The target is the 50S ribosomal protein L7ae-like protein from Bacillales.

Target sequence: MSYEKVFQANKTIIGTKQTVKAIPKNLVKEIFVALDADDRVIQPAIQTAKEHKVKITFVESKKELGKAVGLSVAAAVVALAV

Starting antibody Fv, numbered sequentially along each chain (H: marks heavy-chain residues, L: light-chain residues, and unprefixed residues are the target's): VH: QVQLQQSGPELVKPGASVKMSCKASGYTFNFHYIGWVKQRTGQGLEWIGEIFPYIGLAYYNEKFKDKATLTADKSSNTAYMQLSSLTSEDSAVYFCARIVEEDDTRKWYWGQGTTVTVSS VL: DIELTQSPASLSASVGETVTITCRASGNVKKYLAWYQQKQGKSPQLLVYKASILADGVPSRFSGSGSGTQYSLKINSLQPEDFGSYYCQHSEDQFETTFGGGTKLEIK

Here is the predicted structure of the unmutated complex.
């Protein structure tokens, strides 16, 4: 699994709530979801992305996903903006 | 060494259902999409759909949405496809494949196929 | 939805010849195009991905090329083991995967 696409992204949206709000507005081309995150945290983003045909890429580690966007804390969901 | 072992041939009657399996070994089953493909005798390849086994998230070709159901069992490293309301048009070899994806590049590594024969 | 048109549908060639198989997409697939080889009674095997990158263990006599809507697989100096069917594939995400109709390569 690769975090490189997230690291190289020009514009990202961090977190489930912001991602779920952005998807219906056509602001998101792809989401990255950490599989070690709590199901309750990730499921709303997964469901919204599937409903809106937004690509979902799964990664193993929320810690590494957070690092990829320059955070010192974990990120369960990161969206790549259009 | 990565292997997908598919279940054996099926001879079934029209109107029945069949469920076939795709058992994975040699890699983490839960972290790759498993694709499913139909190939009728002497014909090309048709994508049926794919499933992400860790959470059971499935996507379907619209043509097969009412024909095929994809499931997975994490504890046995096995993906399943069920075909319903079988007709002679469903007679085919069905392949599963592990889809290795990096930066939108998707490489398919195929199982050996399961032959389904629908006969009256 | 993307459609892939392969040509020719069948091809006869001698050992040692060079052959080219083409795959035309109905829209720009941005080099997300792969080639698979299928020998009779066997499963497909990856030859080329991302239009031009050879899979591990594939002989260098195979090469892929193309961009946009036009793609080709070239086989230099055909060997007996190269006979079989060839399929192009477009697969970029989980929503759509499309295969070409195939090209059957026979030895003469």
């Amino acid at each position: 699994m690769s975090y490189e696409k997230v690291f190289q992204a020009n514009k990202t949206i961090i977190g489930t709530k912001q991602t779920v709000k952005a998807i219906p507005k056509n602001l998101v081309k792809e989401i990255f979801v950490a599989l070690d995150a709590d199901d309750r945290v990730i499921q709303p983003a997964i469901q919204t992305a599937k409903e809106h045909k937004v690509k979902i890429t799964f990664v193993e580690s929320k810690k590494e996903l957070g690092k990829a966007v320059g955070l010192s804390v974990a990120a369960a969901v990161v969206a790549l903006a259009v | 060494q990565v292997q997908l072992q598919q279940s054996g041939p099926e001879l079934v009657k029209p109107g029945a259902s069949v469920k076939m399996s795709c058992k994975a070994s040699g890699y983490t089953f839960n972290f790759h999409y498993i694709g499913w493909v139909k190939q009728r005798t002497g014909q090309g390849l048709e994508w049926i759909g794919e499933i992400f086994p860790y959470i059971g998230l499935a996507y379907y070709n619209e043509k097969f949405k009412d024909k095929a159901t994809l499931t997975a069992d994490k504890s046995s490293n096995t993906a399943y496809m069920q075909l319903s309301s079988l007709t002679s048009e469903d007679s085919a070899v069905y392949f599963c494949a592990r889809i290795v994806e990096e930066d939108d590049t998707r490489k398919w590594y195929w199982g050996q196929g399961t032959t389904v024969t629908v006969s009256s | 939805d993307i459609e892939l048109t392969q040509s020719p549908a069948s091809l006869s060639a001698s050992v040692g010849e060079t052959v080219t198989i083409t795959c035309r997409a109905s829209g720009n697939v941005k080099k997300y195009l792969a080639w698979y080889q299928q020998k009779q009674g066997k499963s497909p095997q990856l030859l080329v991905y991302k239009a031009s990158i050879l899979a591990d263990g594939v002989p260098s006599r195979f090469s892929g090329s193309g961009s946009g809507t036009q793609y080709s697989l070239k086989i230099n100096s055909l060997q007996p083991e190269d006979f079989g069917s060839y399929y192009c594939q477009h697969s970029e995400d989980q929503f759509e995967t499309t295969f070409g109709g195939g090209t059957k390569l026979e030895i003469k």

All structures and binding effects here are computed estimates, untested by experiment.

What happens when H:Phe52 goes to Val and H:Leu57 to Phe? Both touch Phe58, with H:Phe52 also against Leu35 and H:Leu57 against Ile46 and Lys50. The pair is predicted to diminish binding sharply and is dropped. No reliable bound structure emerges, so a cavity at one position or crowding at the other is only a guess.

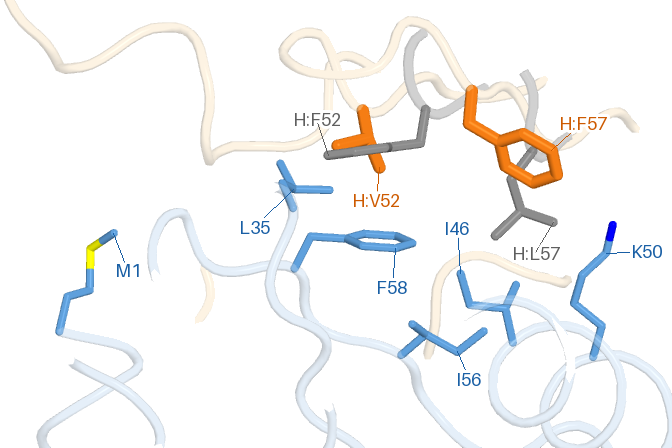
H:Phe52 to Val and H:Leu57 to Phe near Leu35, Ile46 and Phe58, with old side chains gray, new ones orange and target residues blue. Dashes in these pictures mark polar contacts in a single prediction; the description keeps to bonds found in a majority of the models.

How about H:Ile55 to Phe with L:Gln94 to Trp? The isoleucine rests on Ile46 and Phe58, the glutamine on Lys55. Predicted binding diminishes steeply, and the starting design stays. The model cannot place this antibody with confidence, leaving no contacts to explain the drop.

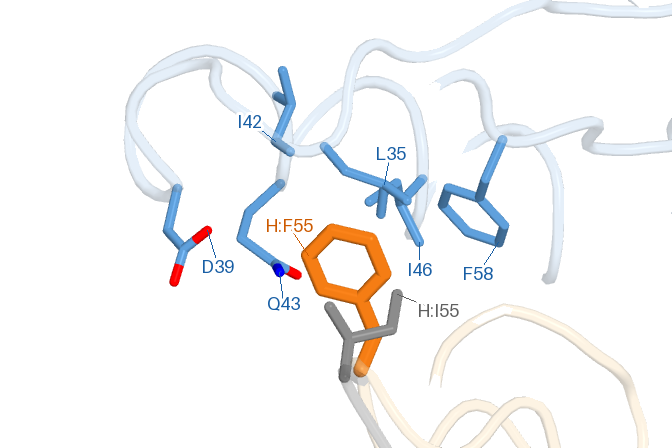
H:Ile55 to Phe beside Ile42, Ile46 and Phe58.

What if H:Ile55 goes to Tyr, and L:Glu92, whose backbone hydrogen-bonds to Lys55, to Tyr too? This is predicted to boost binding and becomes the running best. H:Tyr55 covers Leu35, Ile42 and Phe58, while L:Tyr92 keeps the bond and leans on Lys55. H:Tyr33 also gains a hydrogen bond to the Ile56 backbone. Broader nonpolar contact may be the reason.

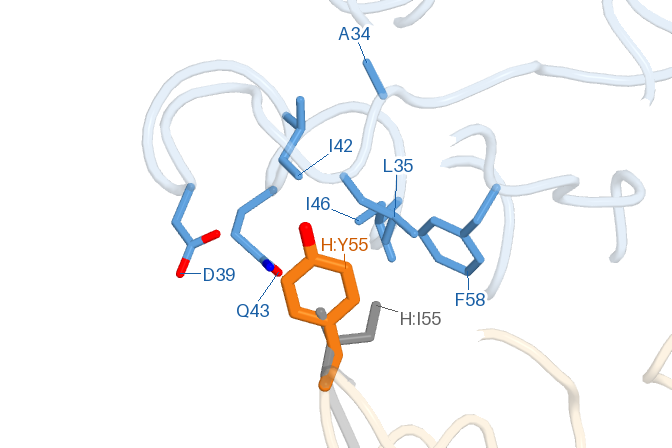
H:Ile55 to Tyr among Leu35, Ile42 and Phe58.

What comes of H:Ala58 to Thr and H:Asp103 to Gly? The alanine's backbone bonds to Lys50, and the aspartate has no lasting contact. The predictions show a boost in binding, so both mutations carry forward. H:Thr58 makes the same bond and H:Gly103 only grazes Met1 and Lys5, which leaves the gain unexplained.

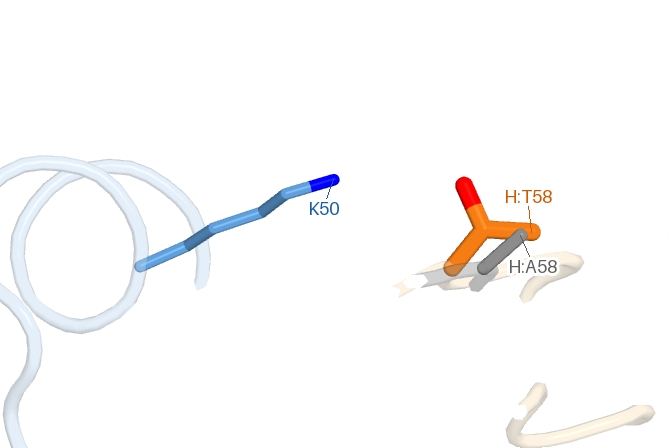
H:Ala58 to Thr next to Lys50.

Where do H:Phe52 to Tyr and H:Tyr55 to Ile lead? Both rings touch Leu35 and Phe58, and H:Tyr55 also reaches Ile42 and Ile46. The combination is predicted to diminish binding and is set aside. H:Tyr52 keeps its partners, but H:Ile55 touches only Phe58, and H:Tyr33 and H:Leu57 each lose a contact. Thinner hydrophobic packing may contribute.

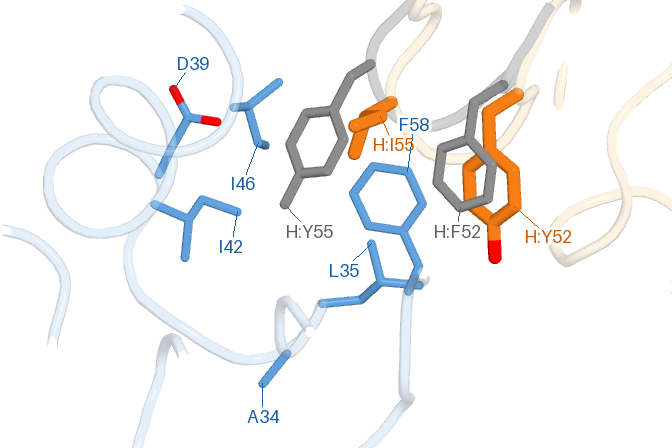
H:Phe52 to Tyr and H:Tyr55 to Ile near Leu35, Ile42 and Phe58.

What about H:Thr58 to Tyr and L:Asp93 to Tyr? The threonine holds the backbone bond to Lys50, and the aspartate lies against Lys55. Modeled binding diminishes, so neither stays. The rings find no new partners, and although H:Asp104 gains a salt bridge to Lys55, L:Tyr92 slips off Lys55 and L:Phe95 off Val54. The bulk may unsettle the light-chain loop.

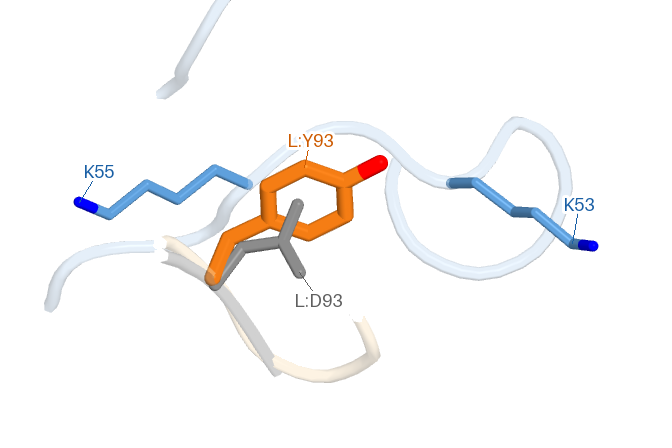
L:Asp93 to Tyr beside Lys53 and Lys55.

How does H:Phe52 to Tyr fare alongside H:Tyr54 to Val? Both original rings touch Leu35, and H:Phe52 also meets Phe58. Predicted binding is about level, and the running best stands. H:Tyr52 retains both contacts while H:Val54 merely brushes Leu35, suggesting that heavy position 54 needs no ring.

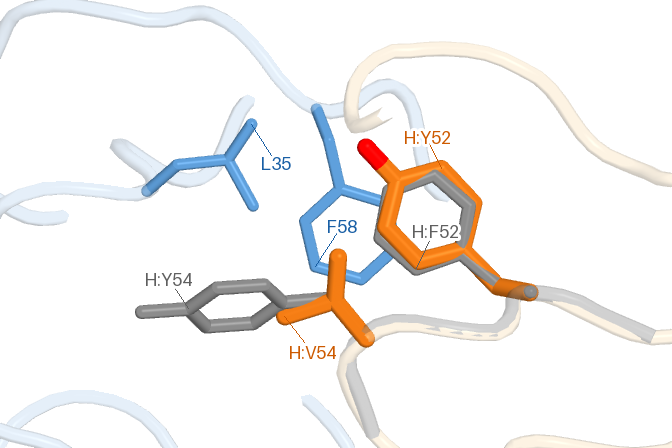
H:Phe52 to Tyr and H:Tyr54 to Val by Leu35 and Phe58.

What follows from H:Gly103 to Arg and L:Phe95 to Ile? The glycine skims Met1 and Lys5, and the phenylalanine sits on Lys53 and Val54. Binding is predicted to stay much the same, so the pair is not kept. L:Ile95 preserves the packing, H:Arg103 forms a salt bridge with Glu4, and H:Glu101 forms one with Lys55. Such bridges may earn little when exposed to water.

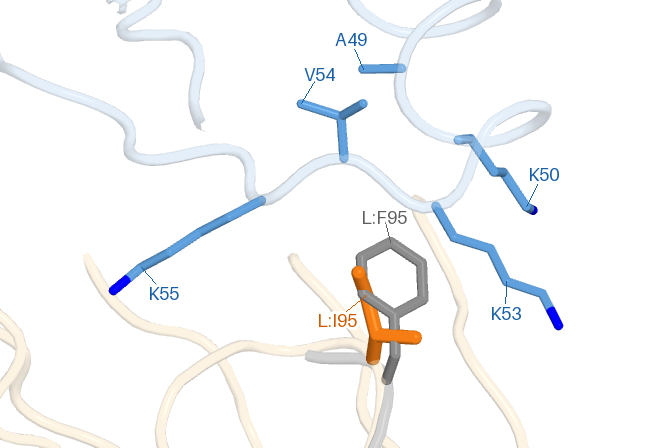
L:Phe95 to Ile near Lys53 and Val54.

What if H:Tyr55 returns to Ile and L:Tyr92 to Glu? The first spans Leu35, Ile42, Ile46 and Phe58; the second packs and bonds against Lys55. Computed binding hardly moves, and the tyrosines remain. Packing shrinks, but H:Gly103 gains a backbone bond and H:Asp104 a salt bridge to Lys55, perhaps compensating. The tyrosines' earlier advantage seems to depend on context.

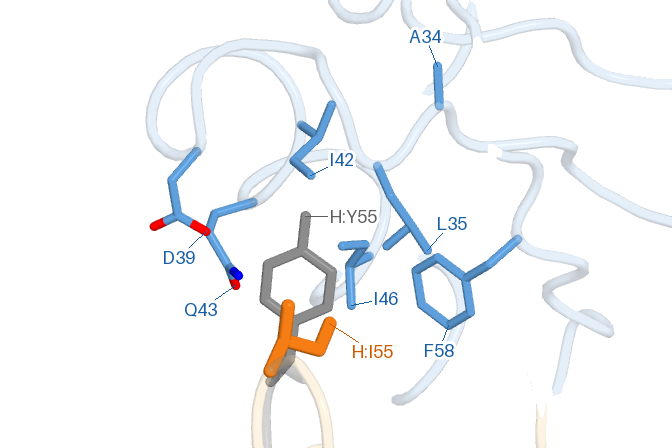
H:Tyr55 to Ile among Leu35, Ile42, Ile46 and Phe58.

And L:Tyr92 to Glu with H:Tyr59 to Asn? These rings rest on Lys55 and Lys50, respectively. The prediction is essentially unchanged binding, and the running best holds. L:Glu92 keeps only the backbone bond, and H:Asn59 scarcely reaches Lys50. New polar contacts from H:Tyr54 to Leu35, and from H:Glu101 and H:Gly103 to Lys55, may offset the lost packing.

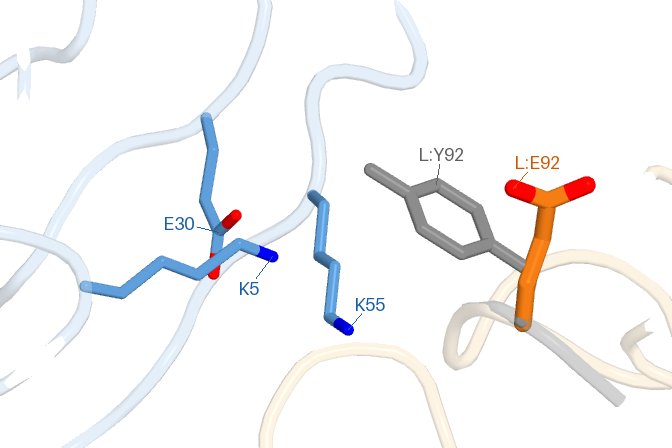
L:Tyr92 to Glu near Lys5, Glu30 and Lys55.

What do H:Phe31 to Leu and H:Leu57 to Trp bring? H:Phe31 touches Leu35 and Glu60, and H:Leu57 touches Ile46, Lys50 and Phe58. Together they are predicted to diminish binding greatly and are discarded. H:Leu31 keeps its partners, but H:Trp57 trades Lys50 for Gln43, while H:Tyr55 loses Ile46 and H:Tyr33 loses Phe58. Crowding is plausible, since both rounds with a ring at heavy position 57 fare badly, though neither tests it alone.

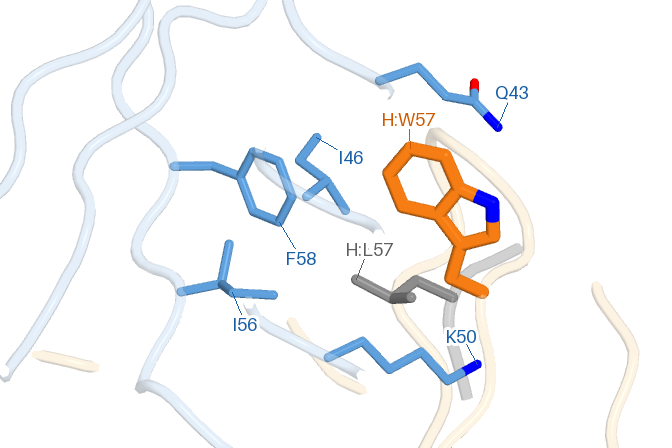
H:Leu57 to Trp beside Gln43, Ile46, Lys50 and Phe58.

What is the effect of H:Tyr54 to Phe and H:Gly103 to Asp? The tyrosine lies on Leu35, and the glycine is at the fringe of Met1 and Lys5. No real shift in binding is predicted, and neither is adopted. H:Phe54 still covers Leu35, and H:Asp103 just grazes Glu4. Neither the hydroxyl nor the glycine looks essential.

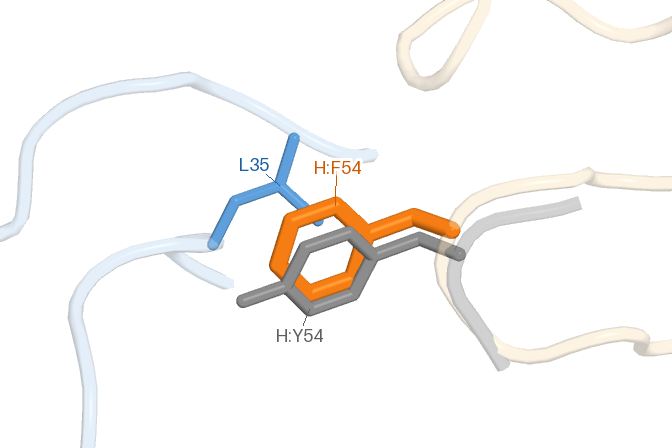
H:Tyr54 to Phe next to Leu35.

How do H:Glu101 to Asp and L:Phe95 to Tyr play out? Here the glutamate only brushes Ser2, Lys55 and Thr57, while the phenylalanine rests on Lys53 and Val54. A predicted boost in binding makes this the running best. H:Asp101 forms a salt bridge with Lys55, and L:Tyr95 adds packing on Lys50 and hydrogen bonds to the backbones of Ala49 and Val54. The shorter acid may align better, and the hydroxyl can bond where phenylalanine cannot.

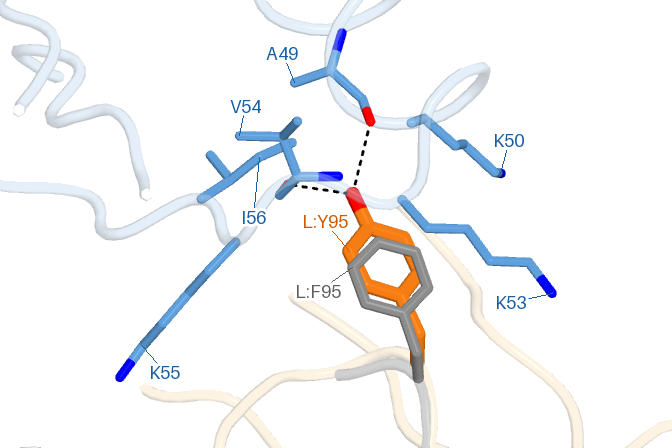
L:Phe95 to Tyr among Ala49, Lys50, Lys53 and Val54.

What about H:Tyr55 to Leu with L:Tyr95 to Trp? H:Tyr55 touches Leu35, Ile42 and Phe58, and L:Tyr95 makes the contacts just described. These mutations are expected to diminish binding, so both tyrosines stay. H:Leu55 misses Ile42, L:Trp95 bonds to the Lys53 backbone in place of Ala49, and H:Thr58 loses its bond to Lys50. Either swap could be loosening the fit.

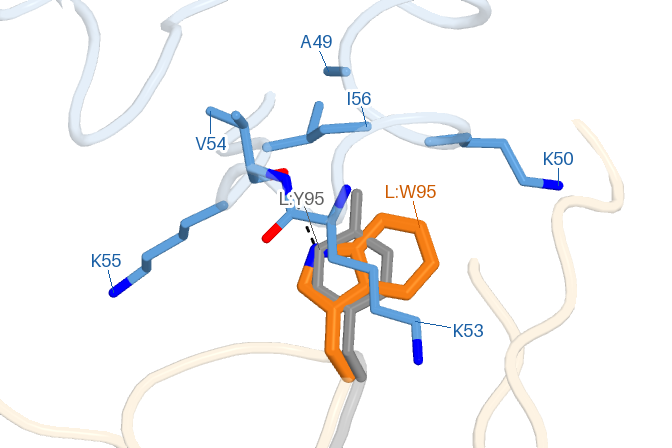
L:Tyr95 to Trp near Ala49, Lys53 and Val54.

What happens with H:Phe31 to His and H:Tyr33 to Phe? H:Phe31 lies on Leu35 and Glu60; H:Tyr33 touches Phe58 and bonds to the Ile56 backbone. The pair is predicted to boost binding and joins the running best. H:His31 keeps its packing and adds a hydrogen bond to Glu60, H:Phe33 retains only Phe58, and L:Tyr92 gains a bond to Glu30. A polar ring probably suits an acidic neighbor better than a greasy one.

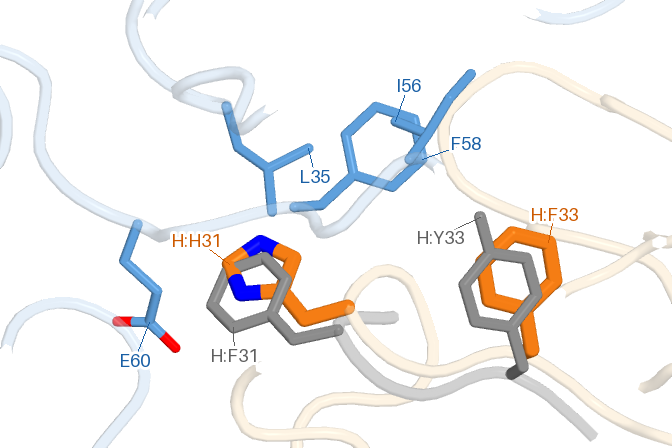
H:Phe31 to His and H:Tyr33 to Phe beside Leu35, Ile56, Phe58 and Glu60.

Where do H:Asp101 to Leu and L:Tyr92 to His take the design? The aspartate pairs with Lys55, and the tyrosine bonds to Glu30 while packing and bonding against Lys55. Predicted binding diminishes, and both are dropped. H:Leu101 only skims Thr57, L:His92 keeps just its backbone bond, and H:Glu102 lets go of Met1 and Ser2. These losses likely outweigh a regained salt bridge between H:Asp104 and Lys5.

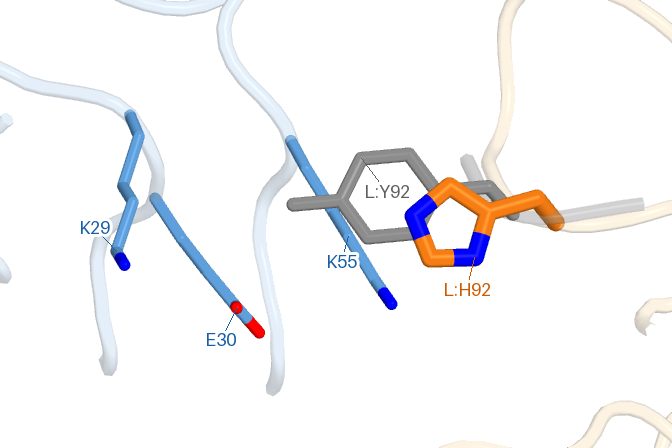
L:Tyr92 to His near Glu30 and Lys55.

What results from H:Tyr54 to Lys and H:Glu102 to Thr? The tyrosine packs on Leu35 and bonds to its backbone, while the glutamate touches Met1 and bonds to Ser2. Modeling predicts a boost in binding, and both carry forward. H:Lys54 keeps only the hydrogen bond, and H:Thr102 holds Met1 and part of the bonding to Ser2. The gain may be indirect: H:Gly103 now bonds to Lys55 and L:Tyr92 to Lys5, although H:Arg106 comes near the like-charged Lys55.

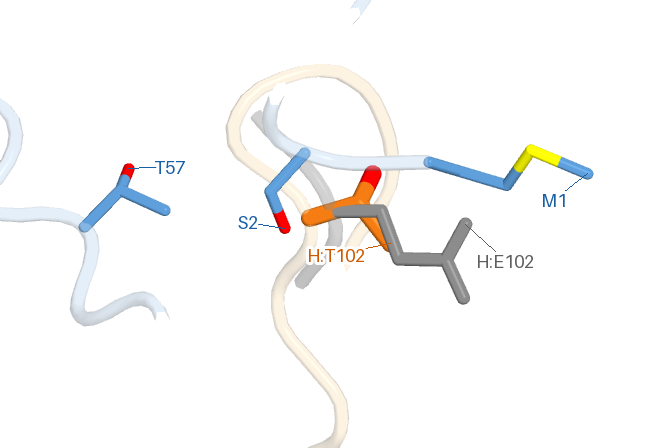
H:Glu102 to Thr beside Met1 and Ser2.

How about H:Phe52 to Trp and L:Tyr95 to Trp? H:Phe52 sits on Leu35 and Phe58; L:Tyr95 packs on Lys53 and Val54 and bonds to the Ala49 and Val54 backbones. This round is predicted to diminish binding, leaving the running best in place. H:Trp52 gains no partners, and L:Trp95 packs on Lys50 and Lys53 without those bonds. Both tryptophan variants at light position 95 lose the Ala49 bond, hinting that it matters.

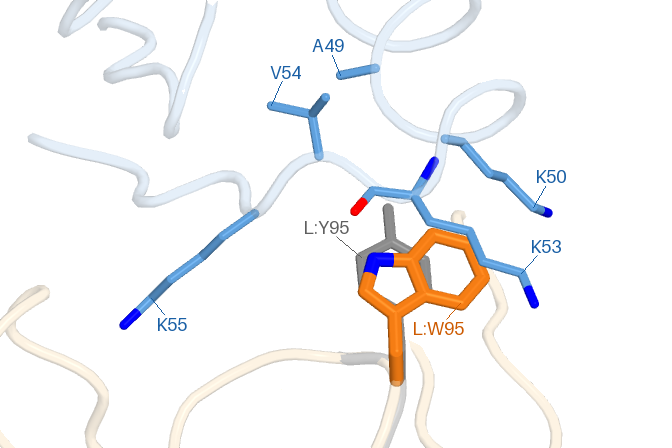
L:Tyr95 to Trp among Ala49, Lys50, Lys53 and Val54.

The overall best design comes from the round that introduces H:Lys54 and H:Thr102. It has a confidently modeled interface and is predicted to bind far better than the start.

Final sequence: VH: QVQLQQSGPELVKPGASVKMSCKASGYTFNHHFIGWVKQRTGQGLEWIGEIFPKYGLTYYNEKFKDKATLTADKSSNTAYMQLSSLTSEDSAVYFCARIVDTGDTRKWYWGQGTTVTVSS VL: DIELTQSPASLSASVGETVTITCRASGNVKKYLAWYQQKQGKSPQLLVYKASILADGVPSRFSGSGSGTQYSLKINSLQPEDFGSYYCQHSYDQYETTFGGGTKLEIK

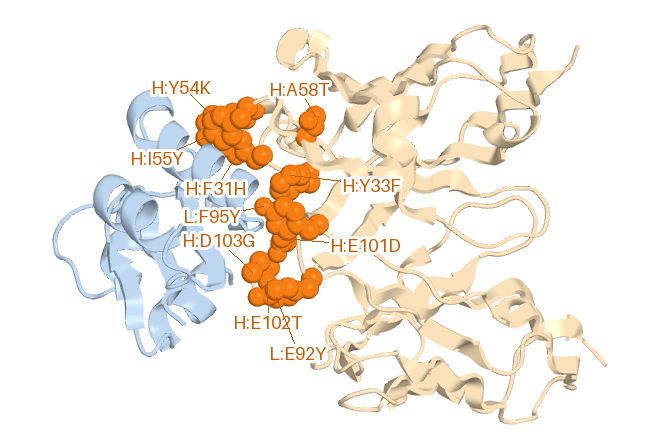
The whole final complex, with the target pale blue, the antibody pale orange and side chains that differ from the start as orange spheres.

Because mutations come in pairs, individual credit is uncertain, but the predictions favor a clear pattern. The hydrophobic patch of Leu35, Ile42, Ile46 and Phe58 suits the rings of H:Phe33, H:Phe52 and H:Tyr55 alongside the smaller H:Leu57. Its edge at Glu60 suits a polar ring such as H:His31.

Around Lys55, the predictions favor a short acid, H:Asp101, and a ring, L:Tyr92, that also bonds to Glu30 and Lys5. L:Tyr95 supplies hydrogen bonds to the Ala49 and Val54 backbones, while the backbones of H:Thr58 and H:Thr102 hold Lys50 and Ser2. Heavy positions 54 and 103 accept varied side chains.

The predictions disfavor designs with large aromatics at heavy position 57, valine or tryptophan at heavy 52, tryptophan at light 94 or 95, tyrosines at heavy 58 and light 93 together, or leucine in place of the acid facing Lys55.